The target is a nuclear transport factor 2 family protein from Mesorhizobium sp., possibly a single domain of it: MEAQVRKLFERYEQQLAGDADMDEVASAYACAFIAASPAGVMVGKNDDQLRQVMEQGYAHYRAIGMKEMRIRAVRVSPIDEHHCVAHVAWTSSYARKDRPDVTIDFDVHYLVQKLGGEPKIFGWVSGDEQEVLRKHGVV

The starting binder is a nanobody: EVQLVESGGGLVQAGGSLRLSCVASGITDFSLIMAWYRQPPGNERDWVATIFFWIEYYADSVKGRFTVSRDNAKNTLYLQMNSLEPEDTATYYCWDYYYDIWGQGTLVTVSS

Here is the predicted structure of the unmutated complex.
Amino acid sequence: MEAQVRKLFERYEQQLAGDADMDEVASAYACAFIAASPAGVMVGKNDDQLRQVMEQGYAHYRAIGMKEMRIRAVRVSPIDEHHCVAHVAWTSSYARKDRPDVTIDFDVHYLVQKLGGEPKIFGWVSGDEQEVLRKHGVV
Amino acid sequence: EVQLVESGGGLVQAGGSLRLSCVASGITDFSLIMAWYRQPPGNERDWVATIFFWIEYYADSVKGRFTVSRDNAKNTLYLQMNSLEPEDTATYYCWDYYYDIWGQGTLVTVSS
């Protein structure tokens, strides 16, 4: 399972490196998911309305200068034969007008399931991304 | 039954401000993804702003003038509209992602 989970995140990183294809990004996710952060918990479905919200979000990050997101490390913690936690260390970079680029490190912990097909993300836990962006002067 | 009710619309002169409210009722869990849309007279519904968890996204046409926010204790979504222009004239709708429901809308008319 660990090898396939690492490939999942390699593909996910590649989709985020340029012009994102939201259909390809969505293909990494299960049909339903739970997301959590210090601000709360959300339940969602991997449907067309979620794609619309994701496109709004992607456009926002590009508008504030996001250039790329890159993985620094993946650590896999097994739960059982079909489930694990993928601890992913991300670095994002932002262009700023008349200033040097900024890089921001953050971690996301993904819940991953593999039942017989490709592994799928069915949840994640993240930090307060907006606060980090604000502290670095990106927003 | 979950319902969204918008309020706060009205007639305002160009350059003025309005604050719209969208009160959600019948909700047992707080929705973290909500949005404002608007429908100008005779046109299609256009996206205005989305709140995704605590992250705020804005259409280019309203960035810097409008602010979306949420009061979790009141299950209320807000849209603060400043520096209003006649082209902001529209019926404004609140949308909840999880329940996939719309409010009935509140009319904003901006006069020159």
């Amino acid at each position: 399972m660990e090898a396939q989970v690492r490939k999942l995140f390699e593909r996910y990183e590649q989709q985020l490196a340029g012009d994102a294809d939201m259909d390809e990004v969505a293909s990494a996710y299960a049909c339903a998911f739970i997301a959590a952060s210090p601000a709360g918990v959300m339940v969602g479905k991997n449907d067309d309305q979620l794609r619309q919200v994701m496109e709004q979000g992607y456009a926002h990050y590009r508008a504030i200068g996001m250039k790329e997101m890159r993985i620094r490390a993946v650590r896999v913690s097994p739960i059982d034969e079909h489930h694990c936690v993928a601890h992913v260390a991300w670095t994002s970079s932002y262009a700023r007008k008349d200033r040097p680029d900024v890089t921001i490190d953050f971690d996301v912990h993904y819940l991953v399931q593999k039942l017989g097909g490709e592994p799928k993300i069915f949840g994640w836990v993240s930090g307060d991304e907006q606060e980090v962006l604000r502290k670095h002067g990106v927003v | 039954e979950v319902q969204l009710v918008e309020s706060g619309g009205g007639l305002v002169q160009a350059g003025g401000s309005l604050r719209l409210s969208c009160v959600a009722s019948g909700i047992t869990d707080f929705s973290l993804i909500m949005a404002w849309y608007r429908q100008p007279p005779g046109n299609e519904r256009d996206w205005v702003a989305t709140i995704f968890f605590w992250i705020e996204y804005y259409a280019d046409s309203v960035k810097g003038r409008f602010t979306v926010s949420r009061d979790n204790a009141k299950n209320t979504l807000y849209l603060q509209m400043n520096s209003l222009e006649p082209e902001d004239t529209a019926t404004y709708y609140c949308w909840d992602y999880y329940y996939d429901i719309w409010g009935q809308g509140t009319l904003v008319t901006v006069s020159s």

Residues are numbered sequentially along each chain, not by an antibody scheme. All structures and effects on binding described here come from computation rather than experiment.

The target's site has a helical part, including Q49, L50, V53, Q56 and H60, and a strand part, including A35, V41 to K45, and W124. The nanobody meets it with all three CDRs and some framework. Each mutant is built on and compared with the baseline, the best design so far.

The first mutant combines I33→F in CDR1 with T50→Y in CDR2. I33 rests against target M42 and V53, and T50 hydrogen-bonds to target Q56. The pair is predicted to be damaging. No reliable bound model emerges; two added rings may crowd the interface, but neither can be blamed individually.

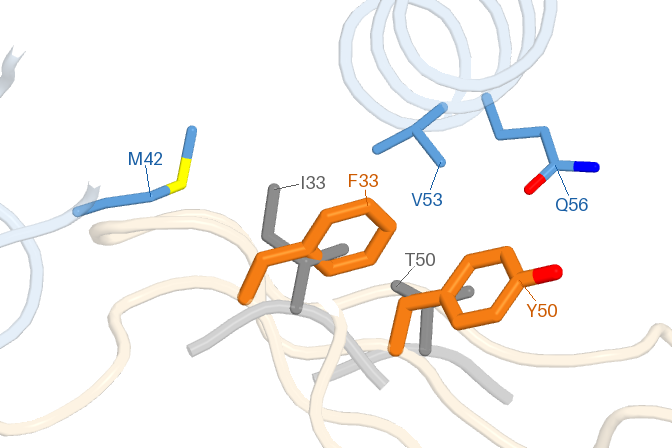
I33→F and T50→Y near target M42, V53 and Q56, with old side chains gray, new ones orange and target residues blue. Each close-up shows one of several predicted models, with close polar atoms joined by dashes; the text counts only contacts that most of the models share.

Next come F53→L and Y57→S in CDR2. F53 touches target A35 and M42, while Y57 lies along target Q56, G57 and H60. The prediction is a damaging change. The mutant's placement is uncertain, though losing two aromatic rings plausibly leaves less surface buried.

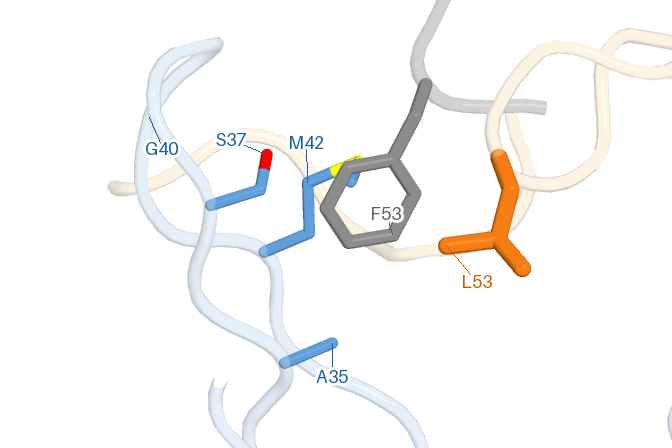
F53→L near target A35, S37, G40 and M42.

F53→Y and Y57→T alter the same strand and helix contacts. These replacements are predicted to be tolerated, and the baseline stays. Y53 keeps the packing and hydrogen-bonds to target W124 and S126, whereas T57 only grazes target Q56. The nanobody shifts, pairing its F30 and L32 backbones with target V43 but losing framework contacts with target Q56. Gains on the strands may offset losses on the helix.

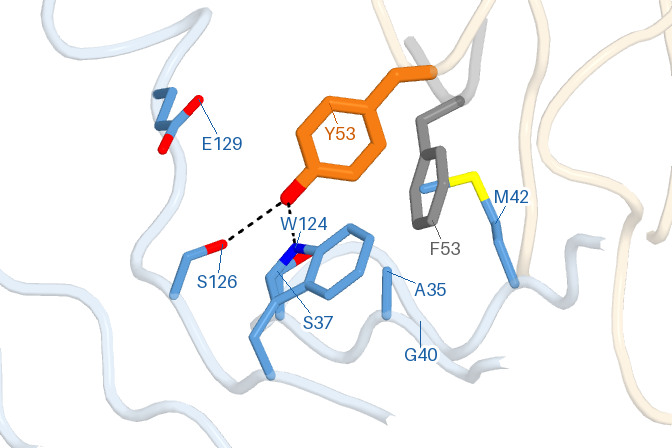
F53→Y near target A35, M42, W124 and S126.

T50→M, made alone, removes the hydroxyl that bonds to target Q56. It is predicted to be damaging, and yields no dependable structure. Methionine is longer and a poor hydrogen-bond partner, so either bulk or the lost bond could be responsible.

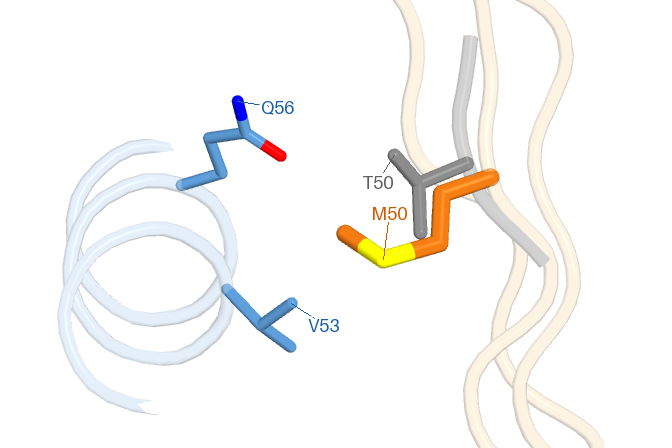
T50→M near target V53 and Q56.

F30→D replaces a CDR1 ring that has no lasting contact with the target. Predicted to be advantageous, it enters the baseline. D30 makes no steady contact either; elsewhere, binder D60 gains target A63 and binder Y97 loses target G44. The contacts do not explain the gain.

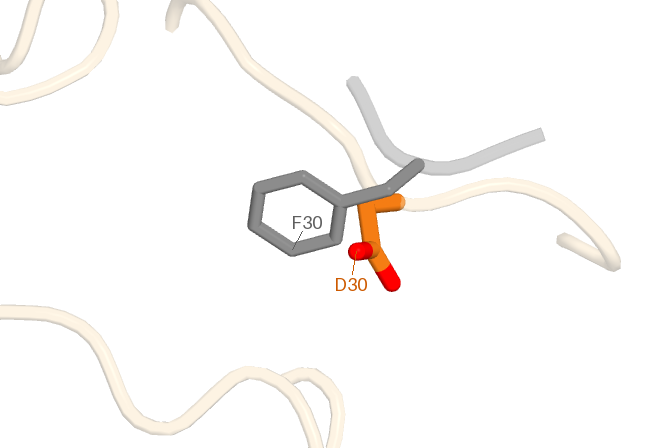
F30→D, with no target residue near enough to draw.

The next mutant pairs T50→I with F53→K. T50 bonds to target Q56, and F53 now sits against target G40, V41 and M42. The predicted effect is severely damaging, with no trustworthy bound arrangement. Losing a hydrogen bond and bringing a charge to a nonpolar patch could both contribute.

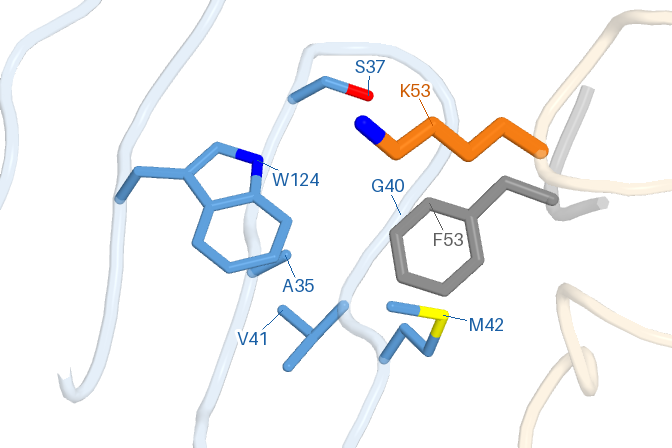
F53→K near target G40, V41 and M42.

F53→E changes that same strand contact, while Y57→F takes the hydroxyl from a ring lying on target Q56, G57, H60 and Y61. Together they are predicted to be damaging. The complex cannot be modelled with confidence, so the cause remains open.

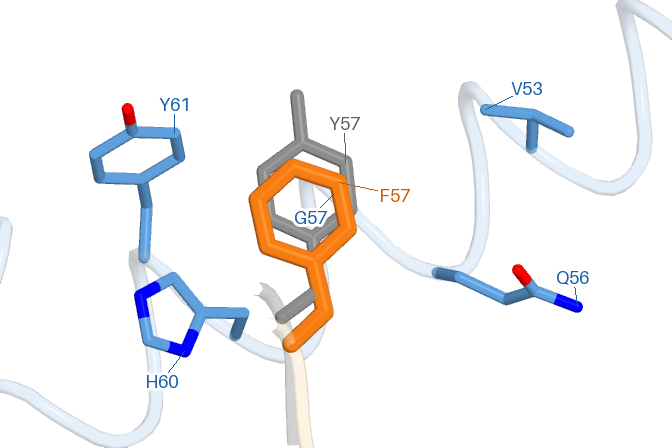
Y57→F near target Q56, G57, H60 and Y61.

In CDR3, Y98→W enlarges a residue with no stable target contact in this baseline. The replacement is predicted to be tolerated and is not adopted. W98 reaches target K45 and binder F53 picks up target A39, apparently too little to matter.

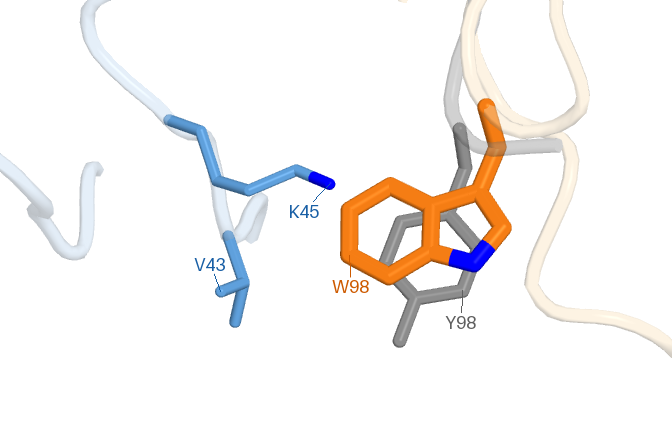
Y98→W near target V43 and K45.

Another mutant joins Y58→M in CDR2 to W95→Y in CDR3. The Y58 backbone bonds to target H60, and W95 covers target Q49 and V53. This combination is predicted to be damaging, and its geometry is unresolved. Methionine can make the same backbone bond, so that contact offers no obvious explanation.

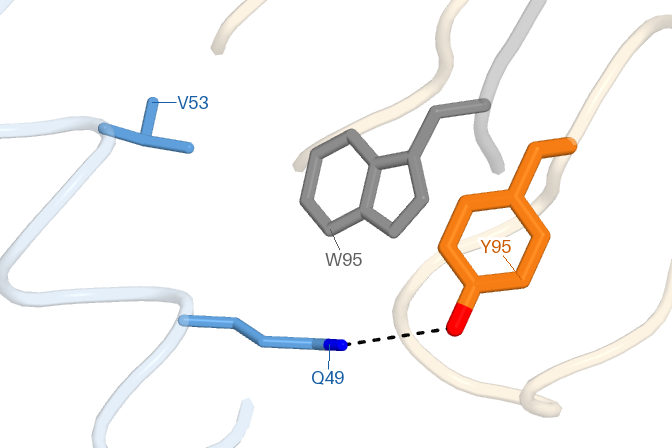
W95→Y near target Q49 and V53.

W95→Y alone isolates the change over target Q49 and V53. It is predicted to be strongly damaging. There is no convincing model of the complex, but in this baseline's orientation the larger ring may be needed to span both residues.

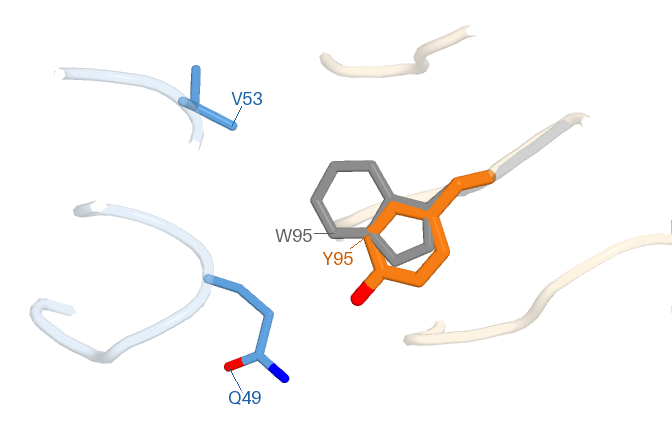
W95→Y laid onto the baseline's pose, near target Q49 and V53.

Y97→D and Y98→W change neighbors in CDR3. Y97 bonds to the backbone of target K45 and leans on target Q49 and L50, while Y98 has no steady partner. The pair is predicted to be advantageous, and both are carried forward. The nanobody repositions, with W98 lying across target A32, V43, G44 and K45. Both new residues bond to target K45 through their backbones, and D97 still touches target Q49, though it sits near the like charge of target D47.

CDR1 also engages the strands: D29 packs against target V43, D30 pairs backbones with it, and L32 meets target F33. Binder I33 leaves target M42, and framework Y37 and W47 lose their bonds to target Q56. Since Y98→W alone is neutral, the gain seems to need Y97→D, perhaps because a smaller neighbor lets the tryptophan settle onto the strands.

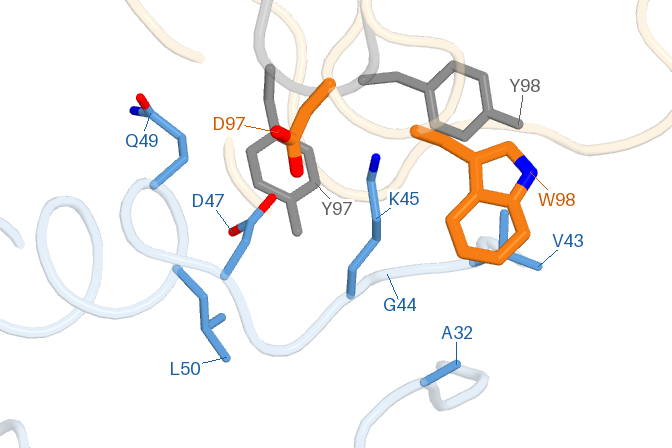
Y97→D and Y98→W near target A32, V43, K45, D47 and Q49.

F53→V shrinks a side chain that now covers target A35, A36, S37 and M42. The change is predicted to be tolerated, leaving the baseline as it is. Valine retains only target M42, while binder L32 gains target V43 and binder I33 gains target L50. The ring appears dispensable in this orientation.

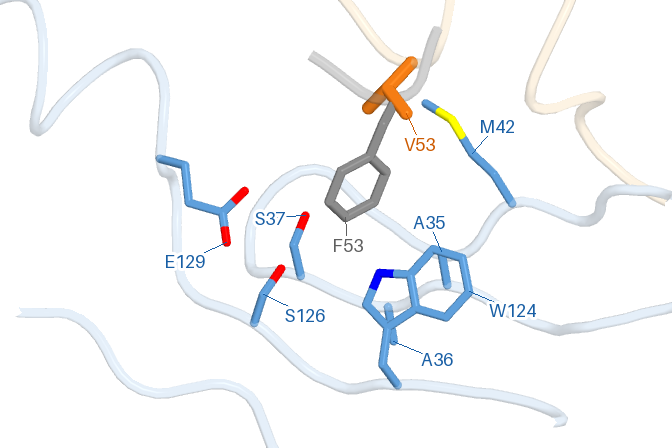
F53→V near target A35, A36, S37 and M42.

W95→Y is now made on the repositioned baseline, where W95 touches only target Q49. Here it is predicted to be advantageous, and it is kept. Y95 preserves that contact, while binder Y57 gains target H60 and loses a bond to the backbone of target V53. With only one residue to cover, the smaller ring may suffice. A replacement is thus worth retesting once the binder has moved.

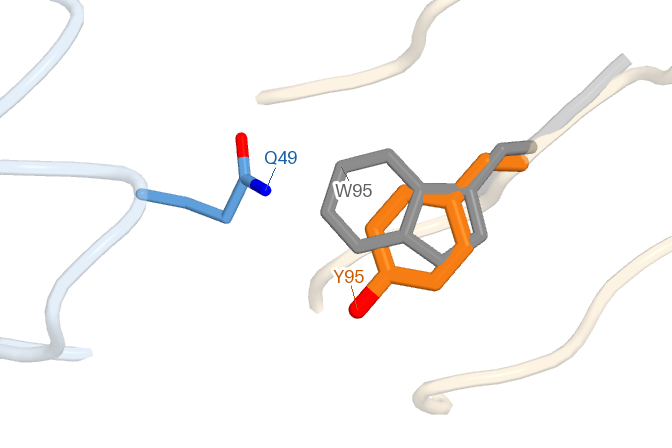
W95→Y near target Q49.

F53→E is next paired with I55→V in CDR2. F53 covers target A35 to S37 and M42, and I55 just brushes target Y61 and Q130. The predicted result is advantageous, so both join the baseline. E53 touches only target M42, and V55 packs against target Q130. Valine may fit more snugly, and glutamate may leave its charge in solvent, but their contributions cannot be separated.

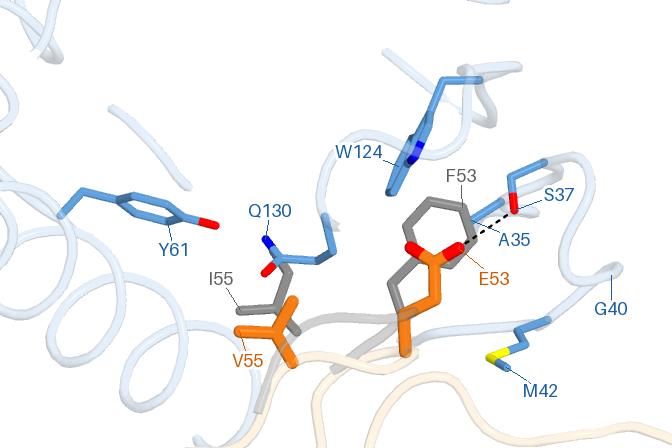
F53→E and I55→V near target M42, Y61 and Q130.

D29→I and Y57→Q alter both sides of the interface: D29 contacts target V43, and Y57 covers target Q56, G57 and H60. This mutant is predicted to be highly damaging and cannot be placed reliably. Glutamine may cover the flat surface around the glycine less well than a ring, although the CDR1 replacement could also be responsible.

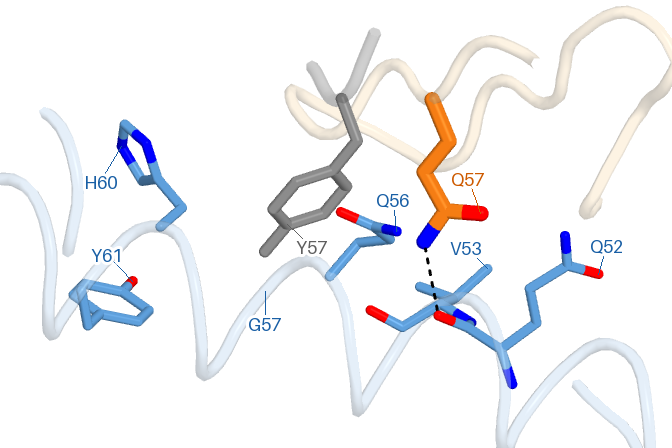
Y57→Q near target Q56, G57 and H60.

The best design carries F30→D, F53→E, I55→V, W95→Y, Y97→D and Y98→W. Its interface is modelled with confidence, and it is predicted to bind far better than the start: EVQLVESGGGLVQAGGSLRLSCVASGITDDSLIMAWYRQPPGNERDWVATIFEWVEYYADSVKGRFTVSRDNAKNTLYLQMNSLEPEDTATYYCYDDWYDIWGQGTLVTVSS

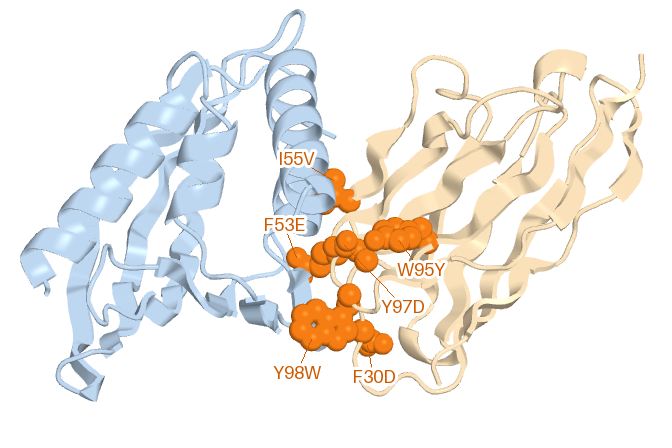
The final complex, with the target pale blue, the binder pale orange and side chains that differ from the start as orange spheres.

The predictions favor a binder that holds the target's strands through backbone hydrogen bonds and nonpolar packing. Binder D30 and L32 pair with target V43, and the D97 and W98 backbones bond to target K45. Leucine at binder position 32 and tryptophan at 98, beside a small residue at 97, supply broad packing. On the target's helical side, the favored design uses hydrophobic I33 and F52 over target L50 and V53, an aromatic Y57 over target G57, and Y95 against target Q49.

In this arrangement, binder position 53 needs no ring, and 95 does better with tyrosine, although the earlier orientation strongly prefers tryptophan. The predictions discourage larger residues at binder position 50, at least in that earlier orientation. They also suggest keeping Y57: no mutant that replaces it improves on its baseline, though it is never changed alone.